Q: The target is a type II toxin-antitoxin system YafQ family toxin from Agrilactobacillus fermenti, possibly just one domain of it, and the binder is a nanobody of 116 residues.

Target: MIIKRANSFKRQYKKLKKSGYNMTLLDQAIAAVYYNDRPILKKLKDHPLRGKFNGDRELHIQGDWLLRYNIDADRLTLLLLATGTHRNVLGIE

Starting design: QVQLQESGGGLVQAGGSLRLSCAASGNTSSINISGWYRQAPGKEREFVAGIYSAGTYYADSVKGRFTISRDNAKNTVYLQMNSLKPEDTAVYYCAALSIEEVREYWGQGTQVTVSS

In silico complex, binder last:
Amino acid sequence: MIIKRANSFKRQYKKLKKSGYNMTLLDQAIAAVYYNDRPILKKLKDHPLRGKFNGDRELHIQGDWLLRYNIDADRLTLLLLATGTHRNVLGIE
Amino acid sequence: QVQLQESGGGLVQAGGSLRLSCAASGNTSSINISGWYRQAPGKEREFVAGIYSAGTYYADSVKGRFTISRDNAKNTVYLQMNSLKPEDTAVYYCAALSIEEVREYWGQGTQVTVSS
């Protein structure tokens, strides 16, 4: 499976790293998605999104920290879309 | 860049054991995920085992027989293969993934042959 990053994800990743977030937690969540580790994904409350993000999934890294991603099964591609607070990942809610 | 070198392959009788090693060199600090894949003649490369900071993963065909482990001081990942079967015969490849760089590194492979 190939990993690709949206431009928004790249920017948000760098911002979190500079702000001193524990990026190991994000990398662990991404690895769990990559391996389809169902017990860990359940623990992280991985679930599908609806509405304008229909087709995407999100999981909770810790507290208000989310990862939004998509898996294109036809292209065997994991697309990392956004990470950060609910506001950064899903917009103003 | 990262270079991966496998070792420990060879010929072994069914029921026997082998331990594969994957030594990583170069700029290894960005590697998040390490693993083993194998390719038998005429077949596609398949996942065998993976390791990252929070856990280990195994293909169903090797669960209970194979164990992946890591020695961080030596930058080396191991695959302990027990109760080997002729169907385990393949070239075994070590792989490493950097999530930040979105880059995969592969070794050149080591042959494992299991005779009946």

How does the nanobody sit?

A: The structures and binding effects described here are inferred by computation, not observed. Numbering runs sequentially along each chain, with no antibody scheme.

The nanobody lies along a target helix bearing Asp27, Gln28, Ile30, Ala31, Tyr34 and Tyr35. Its CDR1 meets this helix through Asn32 and Ile33, and framework Phe47 rests on target Tyr35. CDR2 spans the target from Gln28 to the loop residue Asp37. CDR3 touches the helix too, and reaches the target's Ile3 and Arg5 on a strand, along with Tyr13 and Lys17.

Q: The first step changes the binder's isoleucine 33 to phenylalanine, in CDR1. What happens?

A: The variant scores below the starting design. Ile33 nestles against target Ala31, Tyr34 and Tyr35, whereas the Phe33 variant has no reliable predicted placement. The larger ring may not fit in this setting, but there are no contacts to check that against.

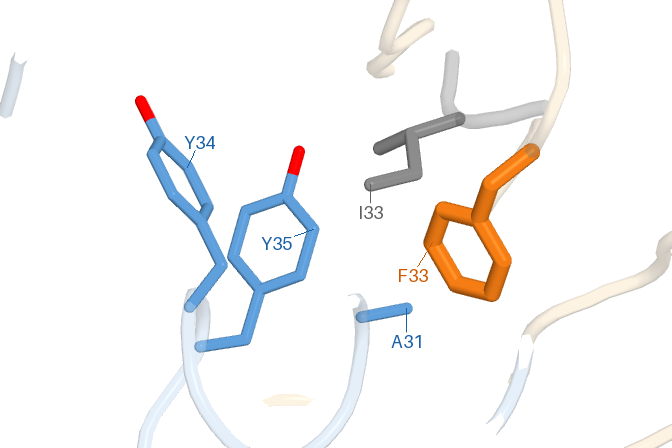
Isoleucine 33 to phenylalanine beside target Ala31, Tyr34 and Tyr35, with the old side chain gray, the new one orange and target residues blue. In every panel, a dashed line is a polar contact in that particular model; the description keeps to bonds found in a majority of the models.

Q: What about tyrosine 57 to valine, in CDR2?

A: Predicted binding is greatly improved, making this the best design so far. Val57 still touches target Tyr35 and Asp37, though it cannot make tyrosine's hydrogen bond to Asp37. Elsewhere, binder Tyr52 reaches Asp37, Ala54 reaches target Ile40 and Ile99 reaches target Ala31, while Asn32 leaves target Asp27. The smaller side chain probably lets its neighbours settle closer.

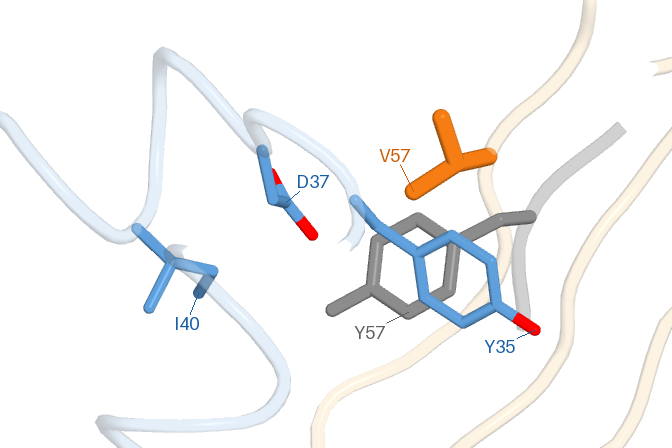
Tyrosine 57 to valine, with target Tyr35, Asp37 and Ile40.

Q: Keeping Val57, how does serine 53 to glycine fare in the same loop?

A: It is far inferior by the score. Both residues only graze target Gln28, so direct contact explains little. Binder Asn32 regains Asp27, but Ala54 loses target Gln28 and Ile40, and Ile99 loses Ala31. Glycine's flexibility may loosen CDR2.

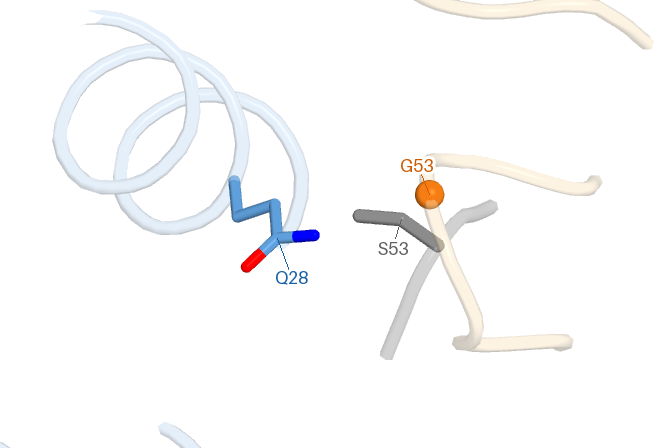
Serine 53 to glycine, with target Gln28.

Q: And tyrosine 52 to leucine in CDR2, together with isoleucine 99 to valine in CDR3?

A: The pair is predicted to destabilize the complex severely. In the best design so far, Tyr52 covers target Ala31, Ala32, Tyr35 and Asp37 and hydrogen-bonds to Asp37, while Ile99 lies on Asp27, Ile30 and Ala31. Both swaps shrink a side chain on the helix, but the variant's position is uncertain and neither can be blamed alone.

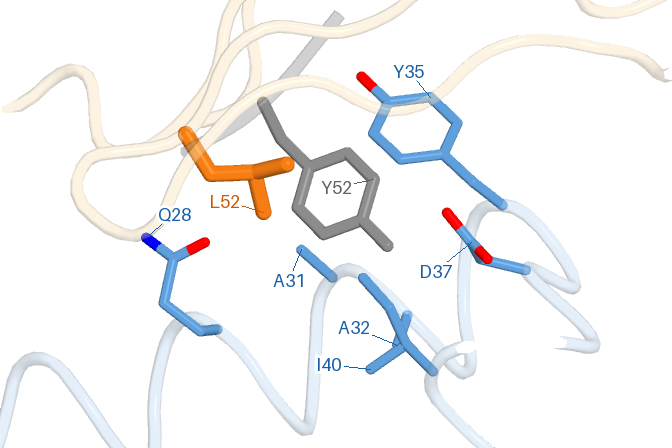
Tyrosine 52 to leucine, with target Gln28, Ala31, Ala32, Tyr35, Asp37 and Ile40.

Q: What does alanine 54 to asparagine do in CDR2?

A: This is expected to be a weaker binder than the best design so far. Ala54 touches target Gln28 and Ile40. Asn54 keeps only Gln28, which binder Ser53 now also leans on. A polar amide is plausibly a poorer neighbour for Ile40 than a methyl group is.

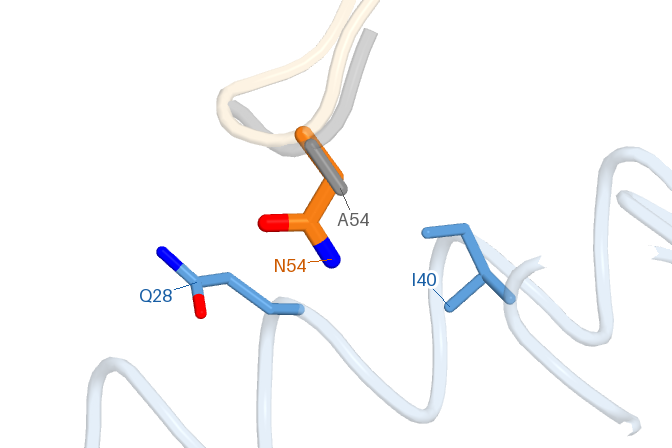
Alanine 54 to asparagine, with target Gln28 and Ile40.

Q: Suppose tyrosine 52 goes to tryptophan and, in CDR3, glutamate 100 to aspartate?

A: That scores far below the best design so far, and no dependable binding arrangement emerges. Tryptophan is bulkier and lacks the hydroxyl that Tyr52 can offer target Asp37. Glu100 makes a backbone hydrogen bond with target Arg5 and a salt bridge with Lys17, which the shorter aspartate might struggle to reach. Either swap could be responsible.

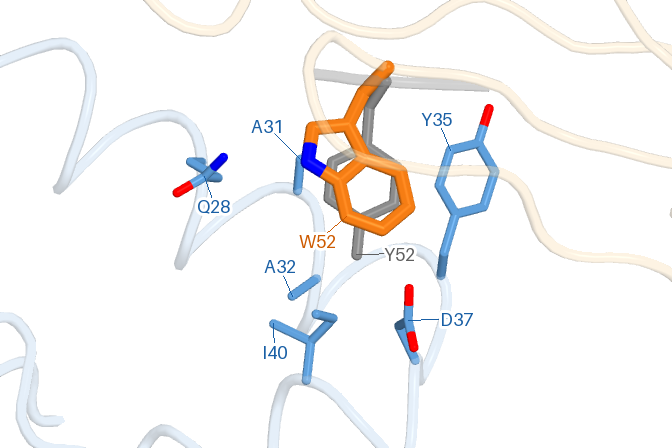
Tyrosine 52 to tryptophan, laid onto the earlier design's pose, with target Gln28, Ala31, Ala32, Tyr35, Asp37 and Ile40.

Q: How about tyrosine 52 to glutamine, with valine 102 to glutamine in CDR3?

A: Predicted binding is sharply reduced, again without a trustworthy placement. Flexible polar side chains replace both the ring on the target helix and the valine against target Ile3 and Arg5. All three variants lacking Tyr52 fare badly, which suggests it matters, though each carries a second swap.

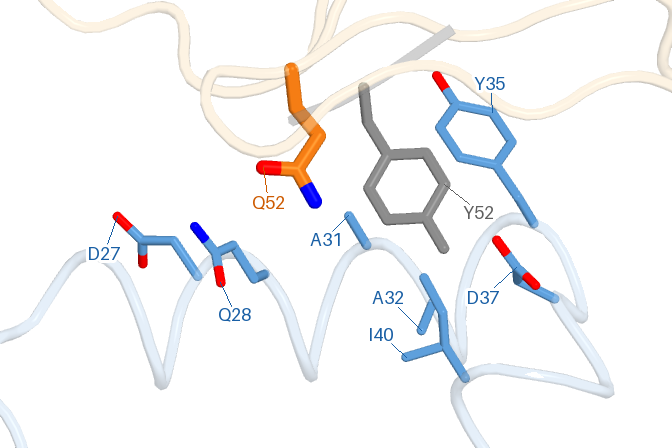
Tyrosine 52 to glutamine, with target Asp27, Gln28, Ala31, Ala32, Tyr35, Asp37 and Ile40.

Q: What comes of valine 57 to threonine?

A: It is inferior by the score, so valine stays. Thr57 holds on to target Tyr35 but loses Asp37. The two side chains have nearly the same shape, with a hydroxyl replacing a methyl, so this spot seems to prefer a compact nonpolar group.

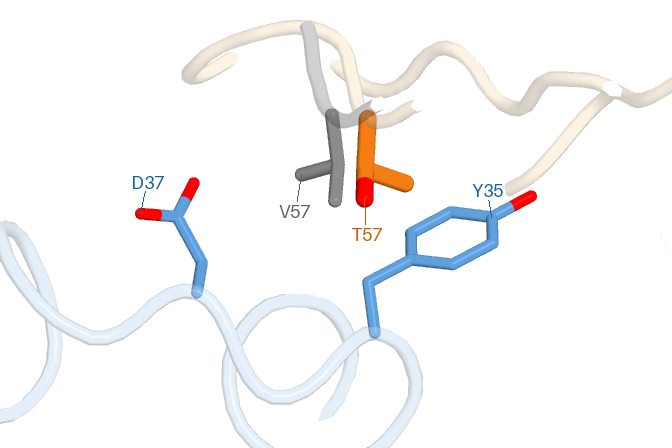
Valine 57 to threonine, with target Tyr35 and Asp37.

Q: The next step has two CDR3 swaps, leucine 97 to valine and valine 102 to alanine. The result?

A: Together they are predicted to stabilize the complex, and this becomes the best design so far. Val97 keeps leucine's contact with target Tyr34 but gives up Ile3. Ala102 still meets target Ile3 and Arg5, and binder Asn32 recovers its hydrogen bond and packing with Asp27. Less bulk may let the loop seat more comfortably, though the credit cannot be divided.

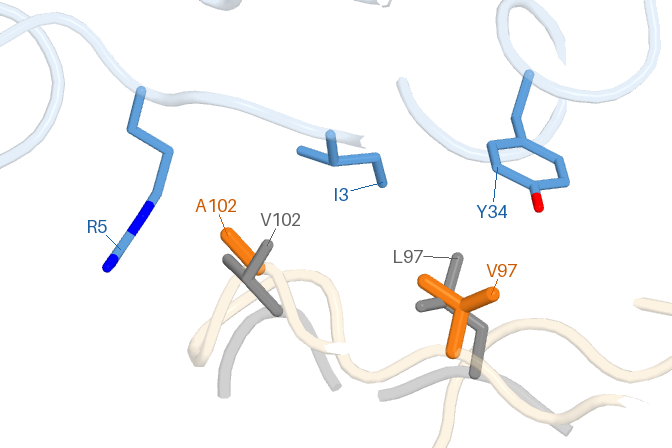
Leucine 97 to valine and valine 102 to alanine, with target Ile3, Arg5 and Tyr34.

Q: With those carried forward, what about isoleucine 33 to aspartate?

A: Predicted binding is reduced. Of isoleucine's three target partners, Ala31, Tyr34 and Tyr35, Asp33 retains only Tyr35. Binder Asn32 also stops packing against Asp27. A short, charged side chain probably suits this largely nonpolar patch poorly.

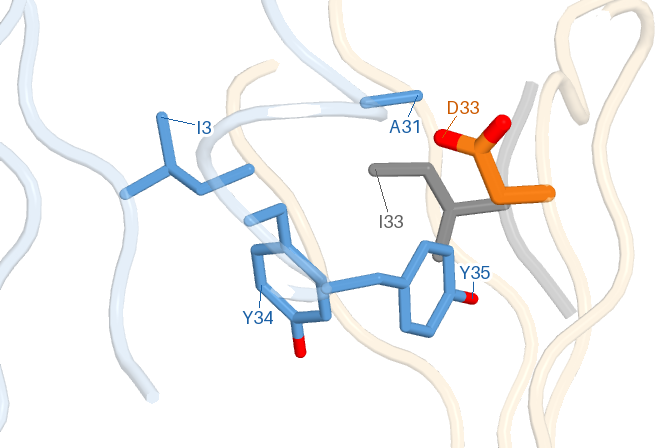
Isoleucine 33 to aspartate, with target Ile3, Ala31, Tyr34 and Tyr35.

Q: And isoleucine 99 to arginine?

A: The variant is expected to be a much weaker binder. Arg99 forms a salt bridge with target Asp27 but gives up isoleucine's packing on Asp27, Ile30 and Ala31. Binder Asn32 loses Asp27 altogether, and Glu100 comes off target Tyr13. One charge pair apparently cannot repay the lost nonpolar fit and the disturbed neighbours.

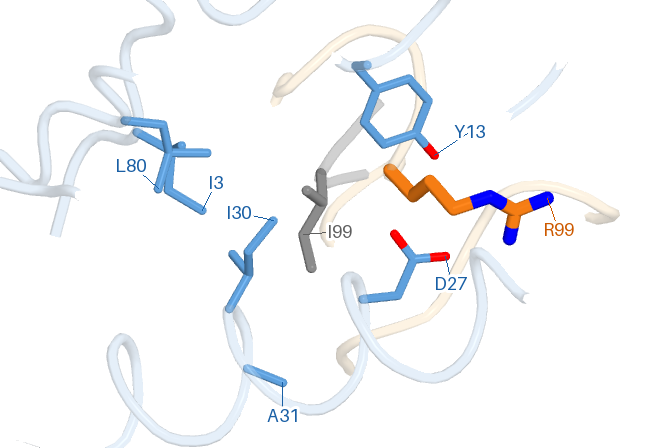
Isoleucine 99 to arginine, with target Ile3, Tyr13, Asp27, Ile30, Ala31 and Leu80.

Q: How does alanine 54 to histidine compare?

A: It scores below the best design so far. His54 touches target Gln28 and adds a hydrogen bond to it, but loses Ile40, as asparagine does. Both results suggest that a larger polar residue fits here less well than alanine.

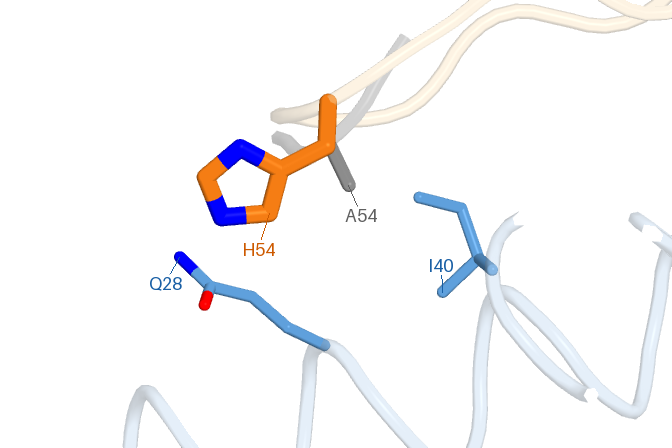
Alanine 54 to histidine, with target Gln28 and Ile40.

Q: What happens with glutamate 104 to phenylalanine, in CDR3?

A: The swap is predicted to destabilize the complex. Glu104 hydrogen-bonds to the backbone of target Met1 and to Tyr34. Phe104 can make neither bond with its ring and rests against Tyr34 instead, while binder Val97 loses that same tyrosine. The ring seems to displace an existing contact at the cost of two polar ones.

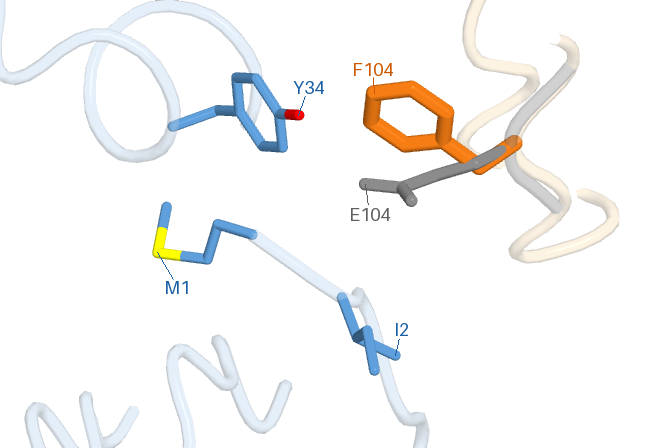
Glutamate 104 to phenylalanine, with target Met1, Ile2 and Tyr34.

Q: What does isoleucine 33 to phenylalanine do on the present design?

A: Here it is superior by the score and gives the best design so far. Phe33 meets the same target residues as isoleucine: Ala31, Tyr34 and Tyr35. Binder Ser53 gains packing on Gln28, while Asn32 loses packing on Asp27 and Ala54 loses Ile40.

The same swap scores below the starting design in the first step, so its effect depends on its surroundings. The smaller residues now at 57, 97 and 102 may leave room for a ring beside the two target tyrosines, although the contacts do not establish this.

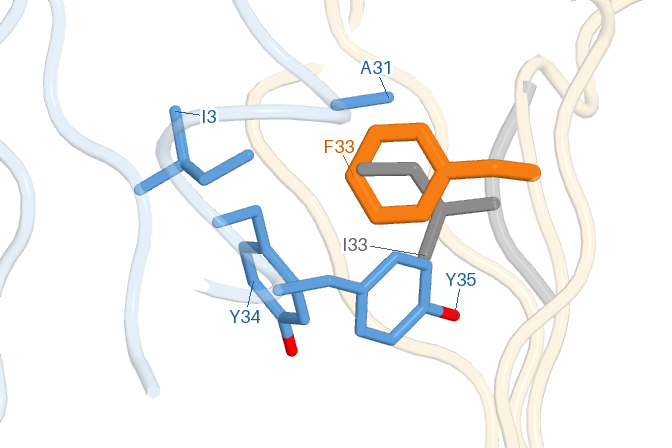
Isoleucine 33 to phenylalanine, with target Ile3, Ala31, Tyr34 and Tyr35.

Q: Keeping Phe33, what about glycine 55 to asparagine in CDR2?

A: Predicted binding is essentially unchanged, so glycine stays. Gly55 has no lasting target contact, and Asn55 merely brushes target Ile40, while binder Ala54 loses Gln28. The position seems to lie at the rim of the interface.

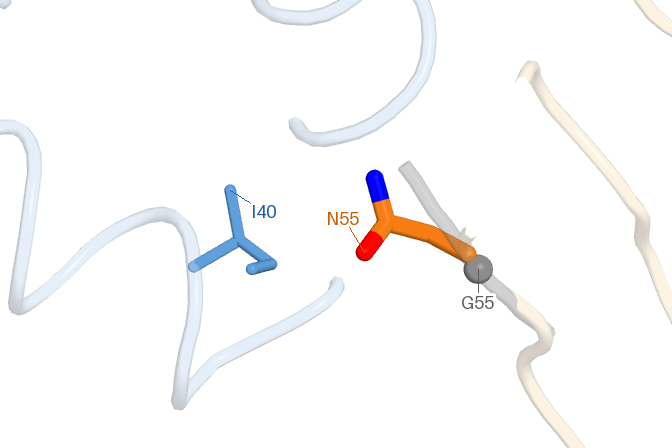
Glycine 55 to asparagine, with target Ile40.

Q: And glycine 55 to asparagine combined with arginine 103 to lysine, in CDR3?

A: This scores about level with the best design so far, and neither swap is kept. Asn55 skims target Asp37 and Ile40, and Ala54 again loses Gln28. Neither arginine nor lysine at 103 steadily touches the target, so exchanging one positive charge for another likely matters little.

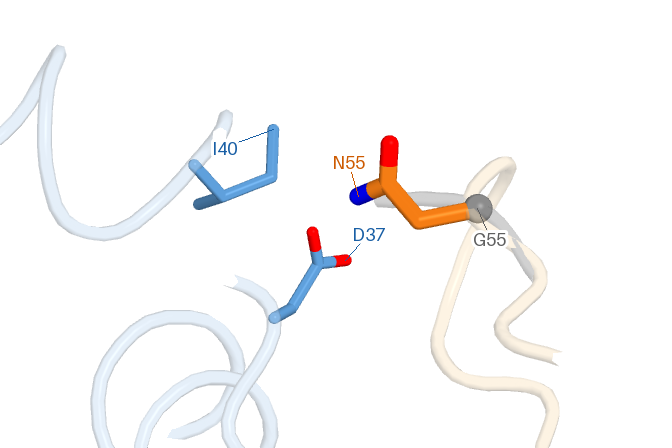
Glycine 55 to asparagine, with target Asp37 and Ile40.

Q: Which design is the best overall?

A: The one carrying Phe33, Val57, Val97 and Ala102. It is expected to be a much stronger binder than the start, and its interface is predicted with confidence.

Final design: QVQLQESGGGLVQAGGSLRLSCAASGNTSSINFSGWYRQAPGKEREFVAGIYSAGTVYADSVKGRFTISRDNAKNTVYLQMNSLKPEDTAVYYCAAVSIEEAREYWGQGTQVTVSS

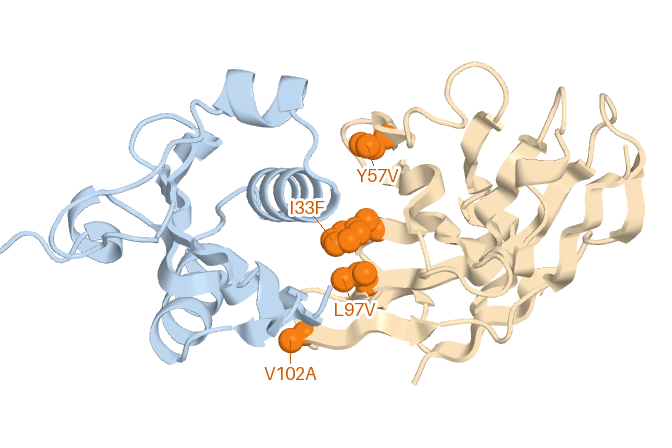
The whole final complex, with the target pale blue, the binder pale orange and side chains that differ from the start as orange spheres.

Q: What does this target want from a binder?

A: The predictions favor close, largely nonpolar packing along the target helix from Asp27 to Tyr35. On the binder, that means isoleucine at 99, compact valine at 57 and a hydrophobic residue at 33, with phenylalanine preferred only once 57, 97 and 102 are smaller. Val97 and Ala102 are favored as a pair. Tyr52, which spans the helix and hydrogen-bonds to target Asp37, looks worth keeping, as do Ser53 and Ala54 beside target Gln28.

Polar contacts border this core: binder Glu104 with target Met1 and Tyr34, and Glu100 with Arg5 and Lys17, though Glu100 is never changed alone. Positions 55 and 103 appear tolerant of the swaps tried.

The predictions disfavor aspartate at 33, arginine at 99, glycine at 53, larger polar residues at 54, tyrosine or threonine at 57 and phenylalanine at 104. At 54 and 99, a new hydrogen bond or salt bridge does not appear to make up for the fit it replaces.